Biochemist: The target is a YopX family protein from Paenibacillus.

Target sequence: MKIIDVDKLTQWINTERMELDSGGQSAYSMILKEIESRTFDLSDRYIGVDDSNGKKMCEGSIIKITFDTNYSEKEYYIGVIEYGADRGYPAFDLEPWIDCEMNAISWLKSESDPSVIKYEVIGNIKDNPELLEVKQ

Starting minibinder: MIDKEIKKAFLEMAEENGLDPADYDDFIKLLKKKDKVKIKGFIYEKSGGDPKIQKKYNFIVKLFKKQQ

Predicted starting complex, target first:
Amino acid sequence: MKIIDVDKLTQWINTERMELDSGGQSAYSMILKEIESRTFDLSDRYIGVDDSNGKKMCEGSIIKITFDTNYSEKEYYIGVIEYGADRGYPAFDLEPWIDCEMNAISWLKSESDPSVIKYEVIGNIKDNPELLEVKQ
Amino acid sequence: MIDKEIKKAFLEMAEENGLDPADYDDFIKLLKKKDKVKIKGFIYEKSGGDPKIQKKYNFIVKLFKKQQ
């Protein structure tokens, strides 16, 4: 995989366009707009599991699990999908952990727990980091 | 004794699910170290991500913790 430092690229573009005529400056401005809108960003890695609505769950997706309050004291759980390779746990899981031994993605994918009404992508860590600051 | 009960449960799980019974010694060593991350990683790897097998590992962890 090739990696680009977007800040250095942006700085270089801004430097280079100062030496151009109005047409060249307009072209570079269009390129900067596309970079700022994240048009060329790599897609978040799909983990191979869809949520209850059929939306793809990806690395960095924020997941809300809704529980049946007849069987659970909690009404919901909110967490983010992370890959744990840095900790010696090379698997996708929800952070914070729901269970110390059971992988949450495996658990949700099985759809075997009657206390779980649904699980839904409600955002992602890049655009919606505030969703993880909700007390639970 | 409790150690024999835990080993019996592990070996029955391994036979029923086609798992390697030799993993017992390594698994118990990890449980004694109480390294939650390594325990979770071991269970996920050895279960092949199968939640039914992970649940069976969880039962054995609970048996081990009762001995403590």
């Amino acid at each position: 995989m090739k990696i680009i430092d977007v800040d250095k690229l942006t700085q270089w573009i801004n430097t280079e366009r100062m030496e151009l005529d109005s047409g060249g400056q307009s072209a570079y401005s269009m390129i900067l707009k596309e970079i700022e809108s994240r048009t060329f960003d790599l897609s978040d890695r799909y983990i191979g599991v869809d949520d209850s609505n059929g939306k793809k769950m990806c690395e960095g997706s924020i997941i809300k699990i809704t529980f049946d309050t007849n069987y659970s004291e909690k009404e919901y759980y909110i967490g983010v999908i992370e890959y744990g390779a840095d900790r010696g746990y090379p698997a996708f899981d929800l952070e914070p952990w729901i269970d110390c031994e059971m992988n949450a993605i495996s658990w949700l994918k099985s759809e075997s727990d009657p206390s779980v009404i649904k699980y839904e992508v409600i955002g992602n860590i890049k655009d919606n980091p505030e969703l993880l600051e909700v007390k639970q | 004794m409790i150690d024999k009960e835990i080993k019996k449960a592990f070996l029955e799980m391994a036979e029923e699910n086609g798992l390697d019974p030799a993993d017992y010694d390594d698994f118990i060593k990890l449980l004694k170290k109480k390294d939650k991350v390594k325990i979770k990683g071991f269970i996920y790897e050895k279960s092949g991500g199968d939640p039914k097998i992970q649940k069976k590992y969880n039962f054995i962890v609970k048996l081990f913790k009762k001995q403590q």

Structural biologist: Every structure and binding outcome here is a computational prediction, and none is an experimental measurement.

Biochemist: What does N58S do to the binder?

Structural biologist: It is predicted to bind much more tightly. In helix 4, N58 only rests against the target's E101, whereas serine keeps that contact and adds a hydrogen bond. The shorter side chain probably puts its hydroxyl at a good distance from the glutamate. This mutant becomes the template, the design on which further changes are made.

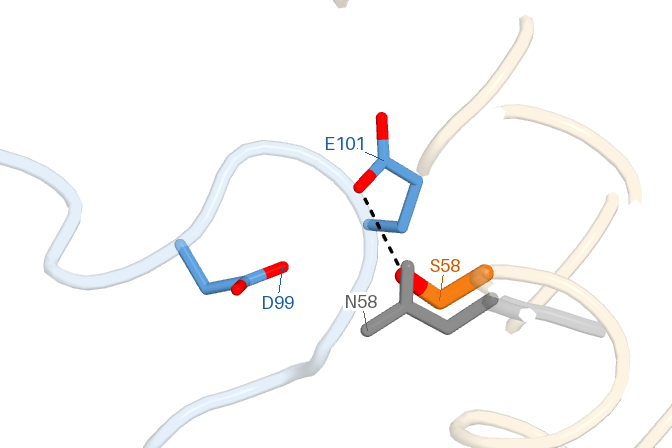
N58S beside target D99 and E101, with the old side chain in gray, the new one in orange and target residues in blue. The close-ups each come from a single predicted structure, whose polar contacts are dashed; only those that persist from model to model count as bonds in the text.

Biochemist: How about Q54S/V61D, also in helix 4?

Structural biologist: The calculation strongly disfavors it, and finds no reliable way to dock it. In the template, Q54 lies against target M102 and hydrogen bonds to S106 and the backbone of N103, while V61 touches target E101. Serine may be too short to reach those partners, and aspartate would bring a negative charge up to a glutamate. Either could be responsible.

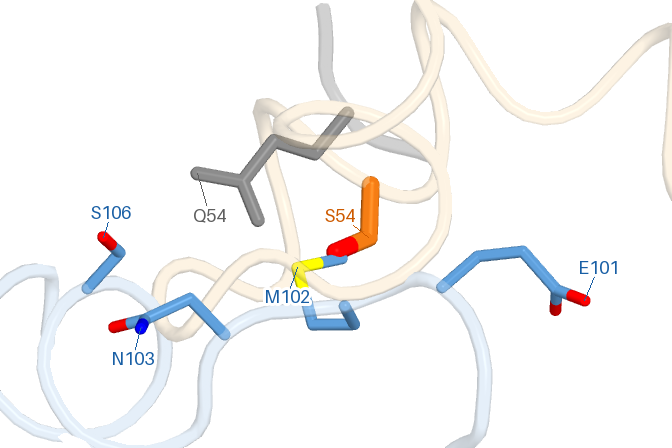
Q54S laid onto the template's pose, with target E101, M102, N103 and S106.

Biochemist: And K36F/K40P, in helix 3?

Structural biologist: Predicted binding is far weaker, with no dependable placement on the target. The binder's K36 only grazes target W97, but K40 is central. It packs against the target's Y89, W97, C100 and E101, forms a salt bridge with D93 and hydrogen bonds to the backbone of D99. Proline cannot supply those polar contacts and tends to break helices, so I suspect K40P, though the pair doesn't isolate it.

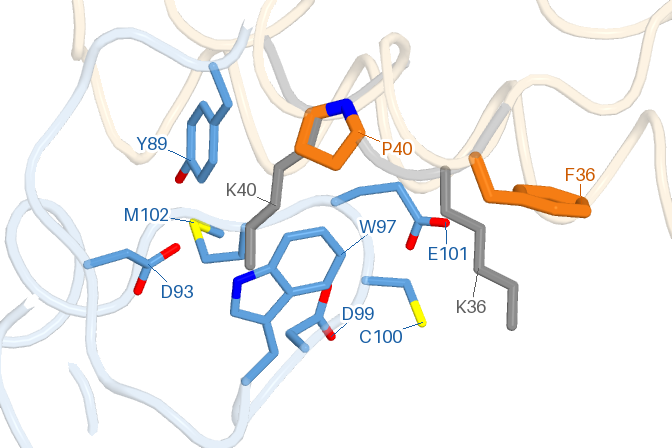
K36F/K40P overlaid on the template's pose, near target Y89, D93, W97 and D99 through M102.

Biochemist: What happens with D20N?

Structural biologist: The prediction is essentially unchanged. Position 20 sits in a binder loop, and neither aspartate nor asparagine makes lasting contact with the target, which may be why removing the charge matters so little. The template keeps D20.

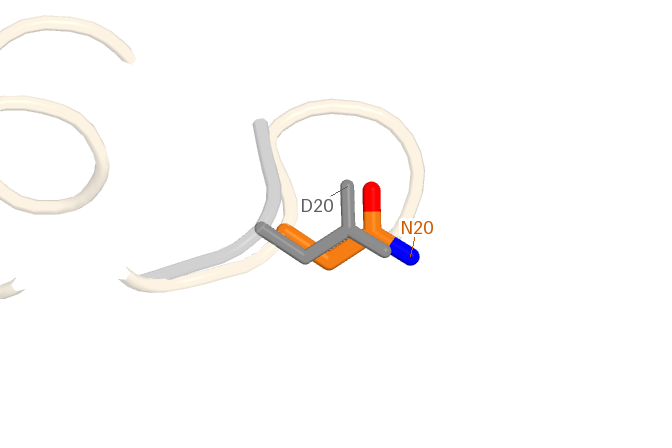
D20N, with no target residue near enough to be drawn.

Biochemist: What about K36M/P51S?

Structural biologist: That mutant is expected to bind much more weakly, and its position on the target is uncertain. K36 has only its glancing contact with target W97, while P51, in helix 4, sits against target M102 and S106. Serine offers less nonpolar surface there and loses proline's rigidity. That is a plausible cost, but I can't separate it from K36M.

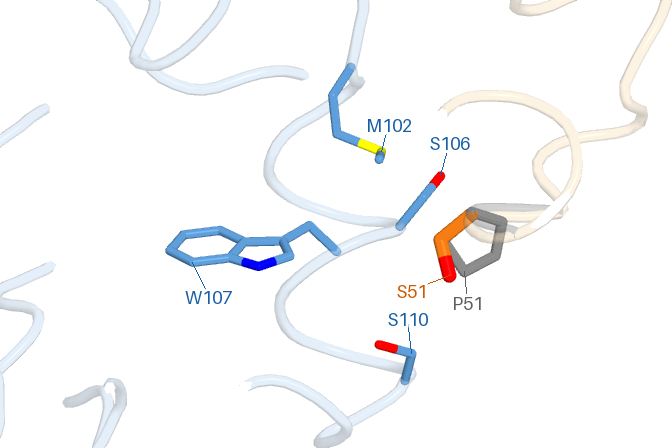
P51S placed on the template's pose, with target M102, S106, W107 and S110.

Biochemist: How does K55W fare?

Structural biologist: It is heavily disfavored by the calculation. K55, in helix 4, lies along target M102, but tryptophan hardly reaches that methionine. The binder also shifts, and its S58 loses both the hydrogen bond and the packing with target E101. The bulky ring seems to fit poorly where a flexible chain lay, with consequences a turn further along the helix.

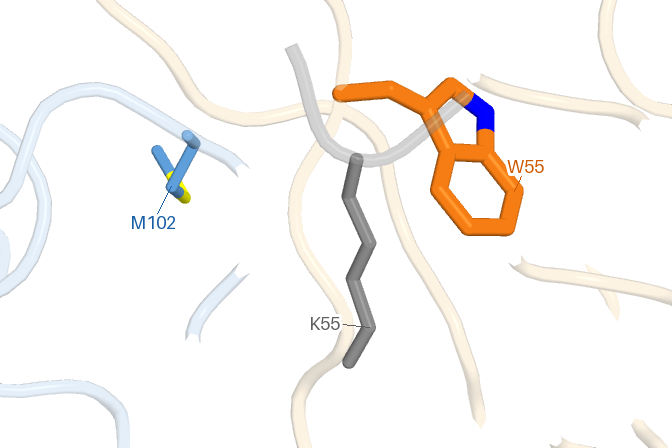
K55W next to target M102.

Biochemist: And K40I?

Structural biologist: The calculation predicts much weaker binding and gives no trustworthy pose. This time the loss belongs to position 40 alone. Isoleucine is hydrophobic, like the stem of lysine, but it is shorter, branched and uncharged. I infer that this site needs both a long chain against target Y89 and W97 and a charged tip for D93 and the D99 backbone.

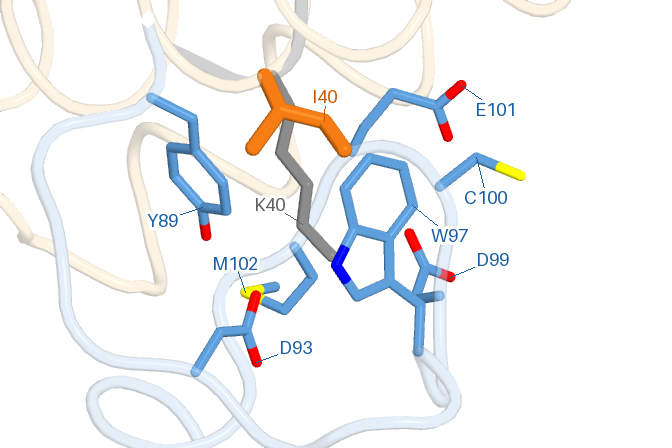
K40I superimposed on the template's pose, among target Y89, D93, W97 and D99 through M102.

Biochemist: What comes of I43M/Y44F, in helix 3?

Structural biologist: It is predicted to bind far more weakly, and the contacts don't explain why. Methionine touches target E101 as isoleucine does, and phenylalanine keeps tyrosine's packing against target Y89, A91 and N103. The tyrosine hydroxyl or the shape of isoleucine might matter, but this mutant can't tell us which.

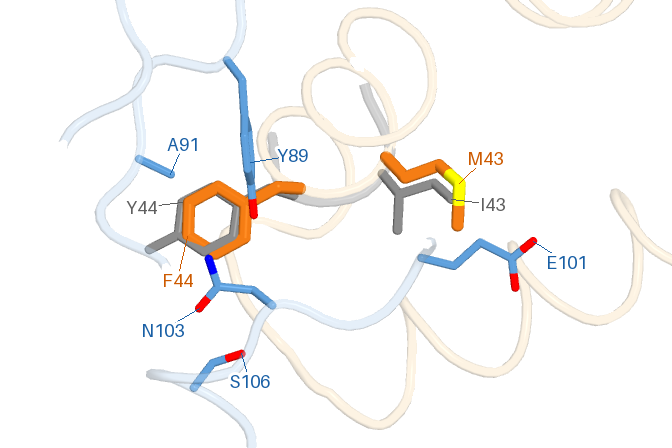
I43M/Y44F with target Y89, A91, E101, N103 and S106.

Biochemist: Then how about I43T/V61I?

Structural biologist: The calculation goes strongly against it and cannot settle on a bound arrangement. In the template, I43 from helix 3 and V61 from helix 4 both touch target E101. Threonine makes one neighbor smaller and more polar, while isoleucine enlarges the other. The fit around that glutamate may be exacting, though either change could account for the result.

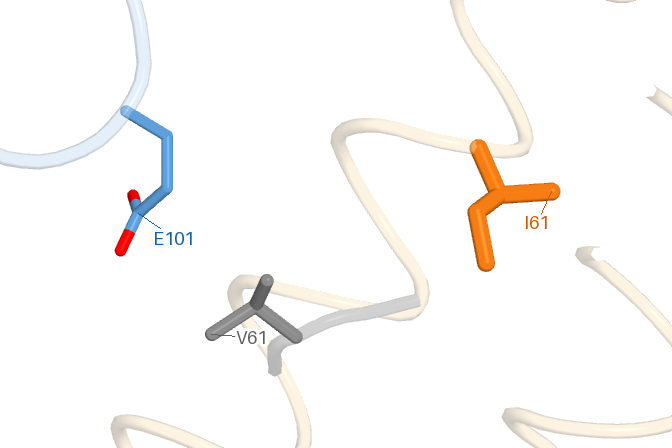
V61I set onto the template's pose, beside target E101.

Biochemist: What does D20N/V37Y give?

Structural biologist: This one is predicted to bind more tightly. In helix 3, V37 packs against target R87 and W97. Tyrosine keeps both, reaches Y89 and adds a hydrogen bond to R87, while the binder's K36 now rests properly on W97. A ring with a polar tip seems well suited to aromatic residues bordered by an arginine. N20 still has no steady contact, and D20N alone makes no real difference, so V37Y very likely supplies the gain. Both changes join N58S in the template.

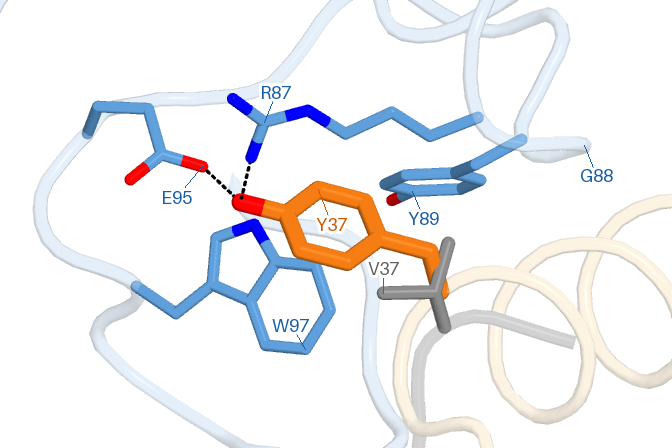
V37Y with target R87, G88, Y89, E95 and W97.

Biochemist: What is the result for Q54M?

Structural biologist: Much weaker binding is predicted. Methionine packs against target M102 and N103, but cannot make glutamine's hydrogen bond to the N103 backbone. The binder's P51 also loses contact with M102. Since the two side chains are similar in length, the polar amide is probably what matters.

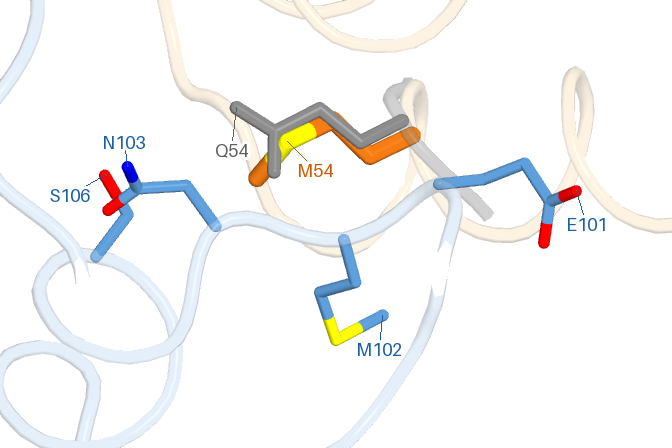
Q54M alongside target E101, M102, N103 and S106.

Biochemist: And P51M?

Structural biologist: The calculation rates it about level with the template. Methionine retains proline's contacts with target M102 and S106 and extends to W107 and S110. So there is room for a longer nonpolar side chain, but touching more of the target brings no predicted benefit, perhaps because the flexible chain pays a price for being held still. P51 stays.

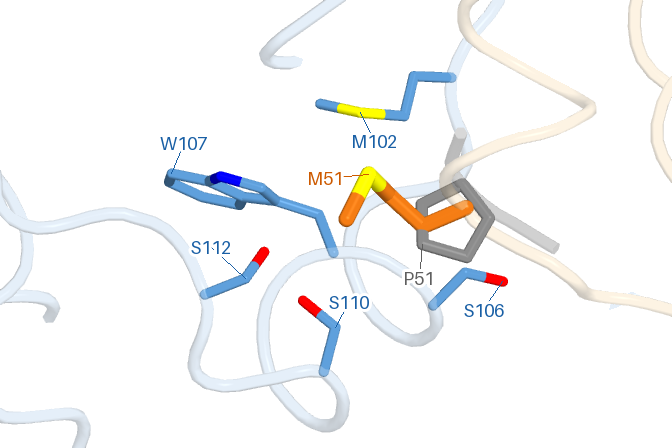
P51M with target M102, S106, W107, S110 and S112.

Biochemist: How does Y37I/S58L turn out?

Structural biologist: It is strongly disfavored, and no convincing complex emerges. In the template, Y37 hydrogen bonds to target R87 and S58 to target E101. Both replacements lack a hydroxyl, so neither bond can form, and isoleucine also gives up the ring that meets target Y89. This fits the earlier results at both positions, without showing how the loss divides.

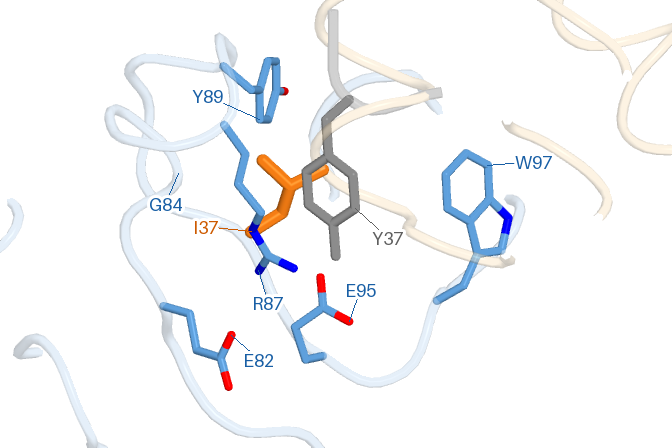
Y37I near target R87, Y89, E95 and W97.

Biochemist: What about K36T/G41A, both in helix 3?

Structural biologist: The mutant is expected to bind far more weakly. Threonine still touches target W97, and alanine packs against target Y89, where glycine only brushes G88 and Y89. Elsewhere, the binder's K65 gains a salt bridge with target E101, while P51 loses target M102. Those contacts don't readily explain so large a drop. The added methyl at 41 might nudge the helix outward, but K36T could equally be the cause.

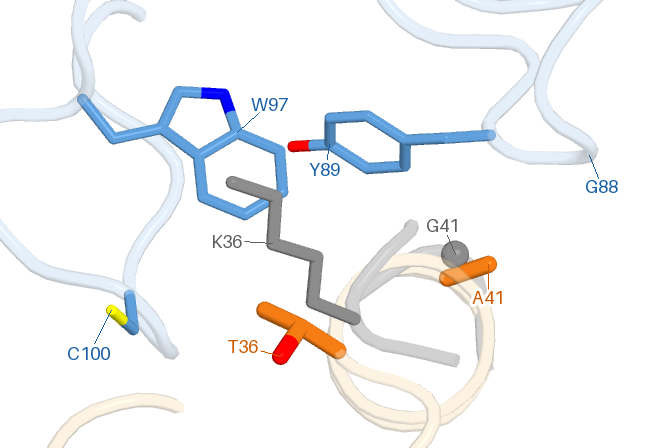
K36T/G41A with target G88, Y89, W97 and C100.

Biochemist: And Y44D?

Structural biologist: Predicted binding falls sharply, and the binder's placement becomes unreliable. The ring of Y44 covers target Y89, A91 and N103. Aspartate is too short to replace it and would put a charge against a partly nonpolar surface, so this site probably needs a large, uncharged side chain.

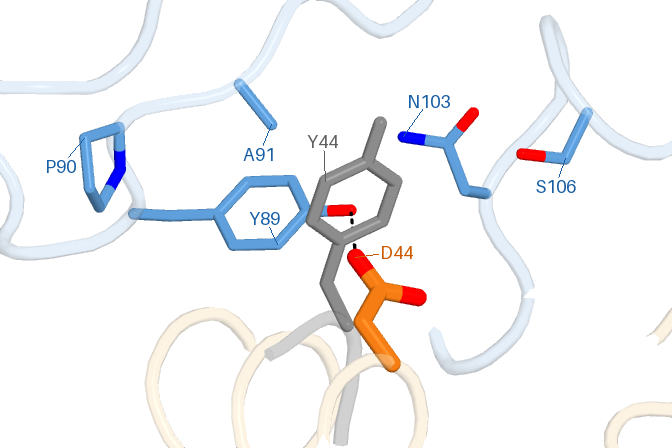
Y44D near target Y89, P90, A91, N103 and S106.

Biochemist: What does the calculation make of Y37R/K55Y?

Structural biologist: It disfavors the pair by a wide margin. Arginine forms a salt bridge with target E95 and still touches W97, but loses tyrosine's contacts with R87 and Y89, including the hydrogen bond. Y55 packs against target M102 as lysine does, and the binder's P51 picks up target S110. The salt bridge may be a poor trade for the ring, although tryptophan's result at 55 makes K55Y a suspect too.

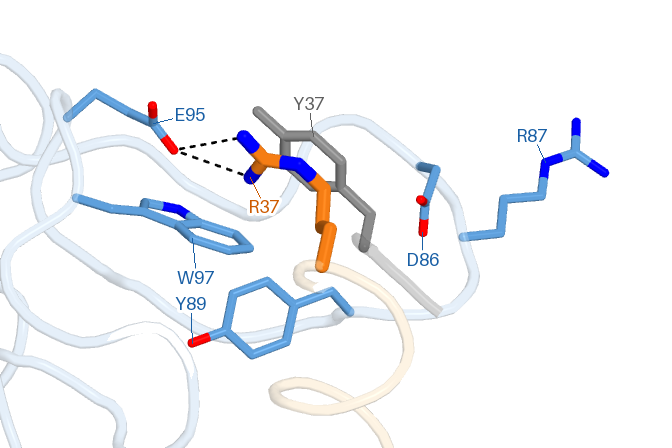
Y37R with target D86, R87, Y89, E95 and W97.

Biochemist: Which design comes out best overall?

Structural biologist: The template carrying D20N/V37Y/N58S. It has a confidently modelled interface and is predicted to bind much more tightly than the starting binder.

Final sequence: MIDKEIKKAFLEMAEENGLNPADYDDFIKLLKKKDKYKIKGFIYEKSGGDPKIQKKYSFIVKLFKKQQ

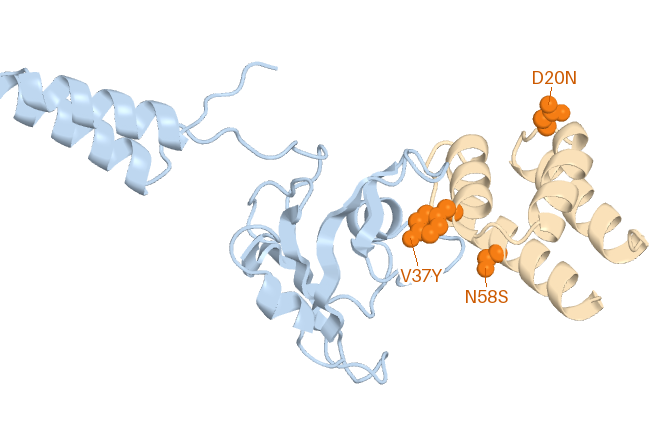
The final complex, with the target in pale blue, the binder in pale orange and side chains that differ from the start as orange spheres.

Biochemist: So what does this target want from a binder?

Structural biologist: The predictions favor two helices, here 3 and 4, covering the target's R87 to S106 region. In binder helix 3, they favor lysine at 40, reaching target D93 and the backbone of D99 and M102. They also favor tyrosine at 37, against target R87, Y89 and W97, and a large ring at 44, with tyrosine the safest choice.

In helix 4, they favor a small hydrogen bonding residue, serine, at 58 for target E101, glutamine at 54 for the N103 backbone, and the flexible lysine at 55 along M102. Position 51 accepts proline or methionine, and position 20 seems indifferent to aspartate or asparagine. K36, G41, I43 and V61 are best retained, though the evidence comes only from paired changes.

The calculation argues against replacing the hydrogen bonding side chains with purely nonpolar ones, putting aspartate at 44 or crowding 55 with tryptophan. Extra contacts alone are no guide, since the favored mutants add a hydrogen bond while preserving the packing already there.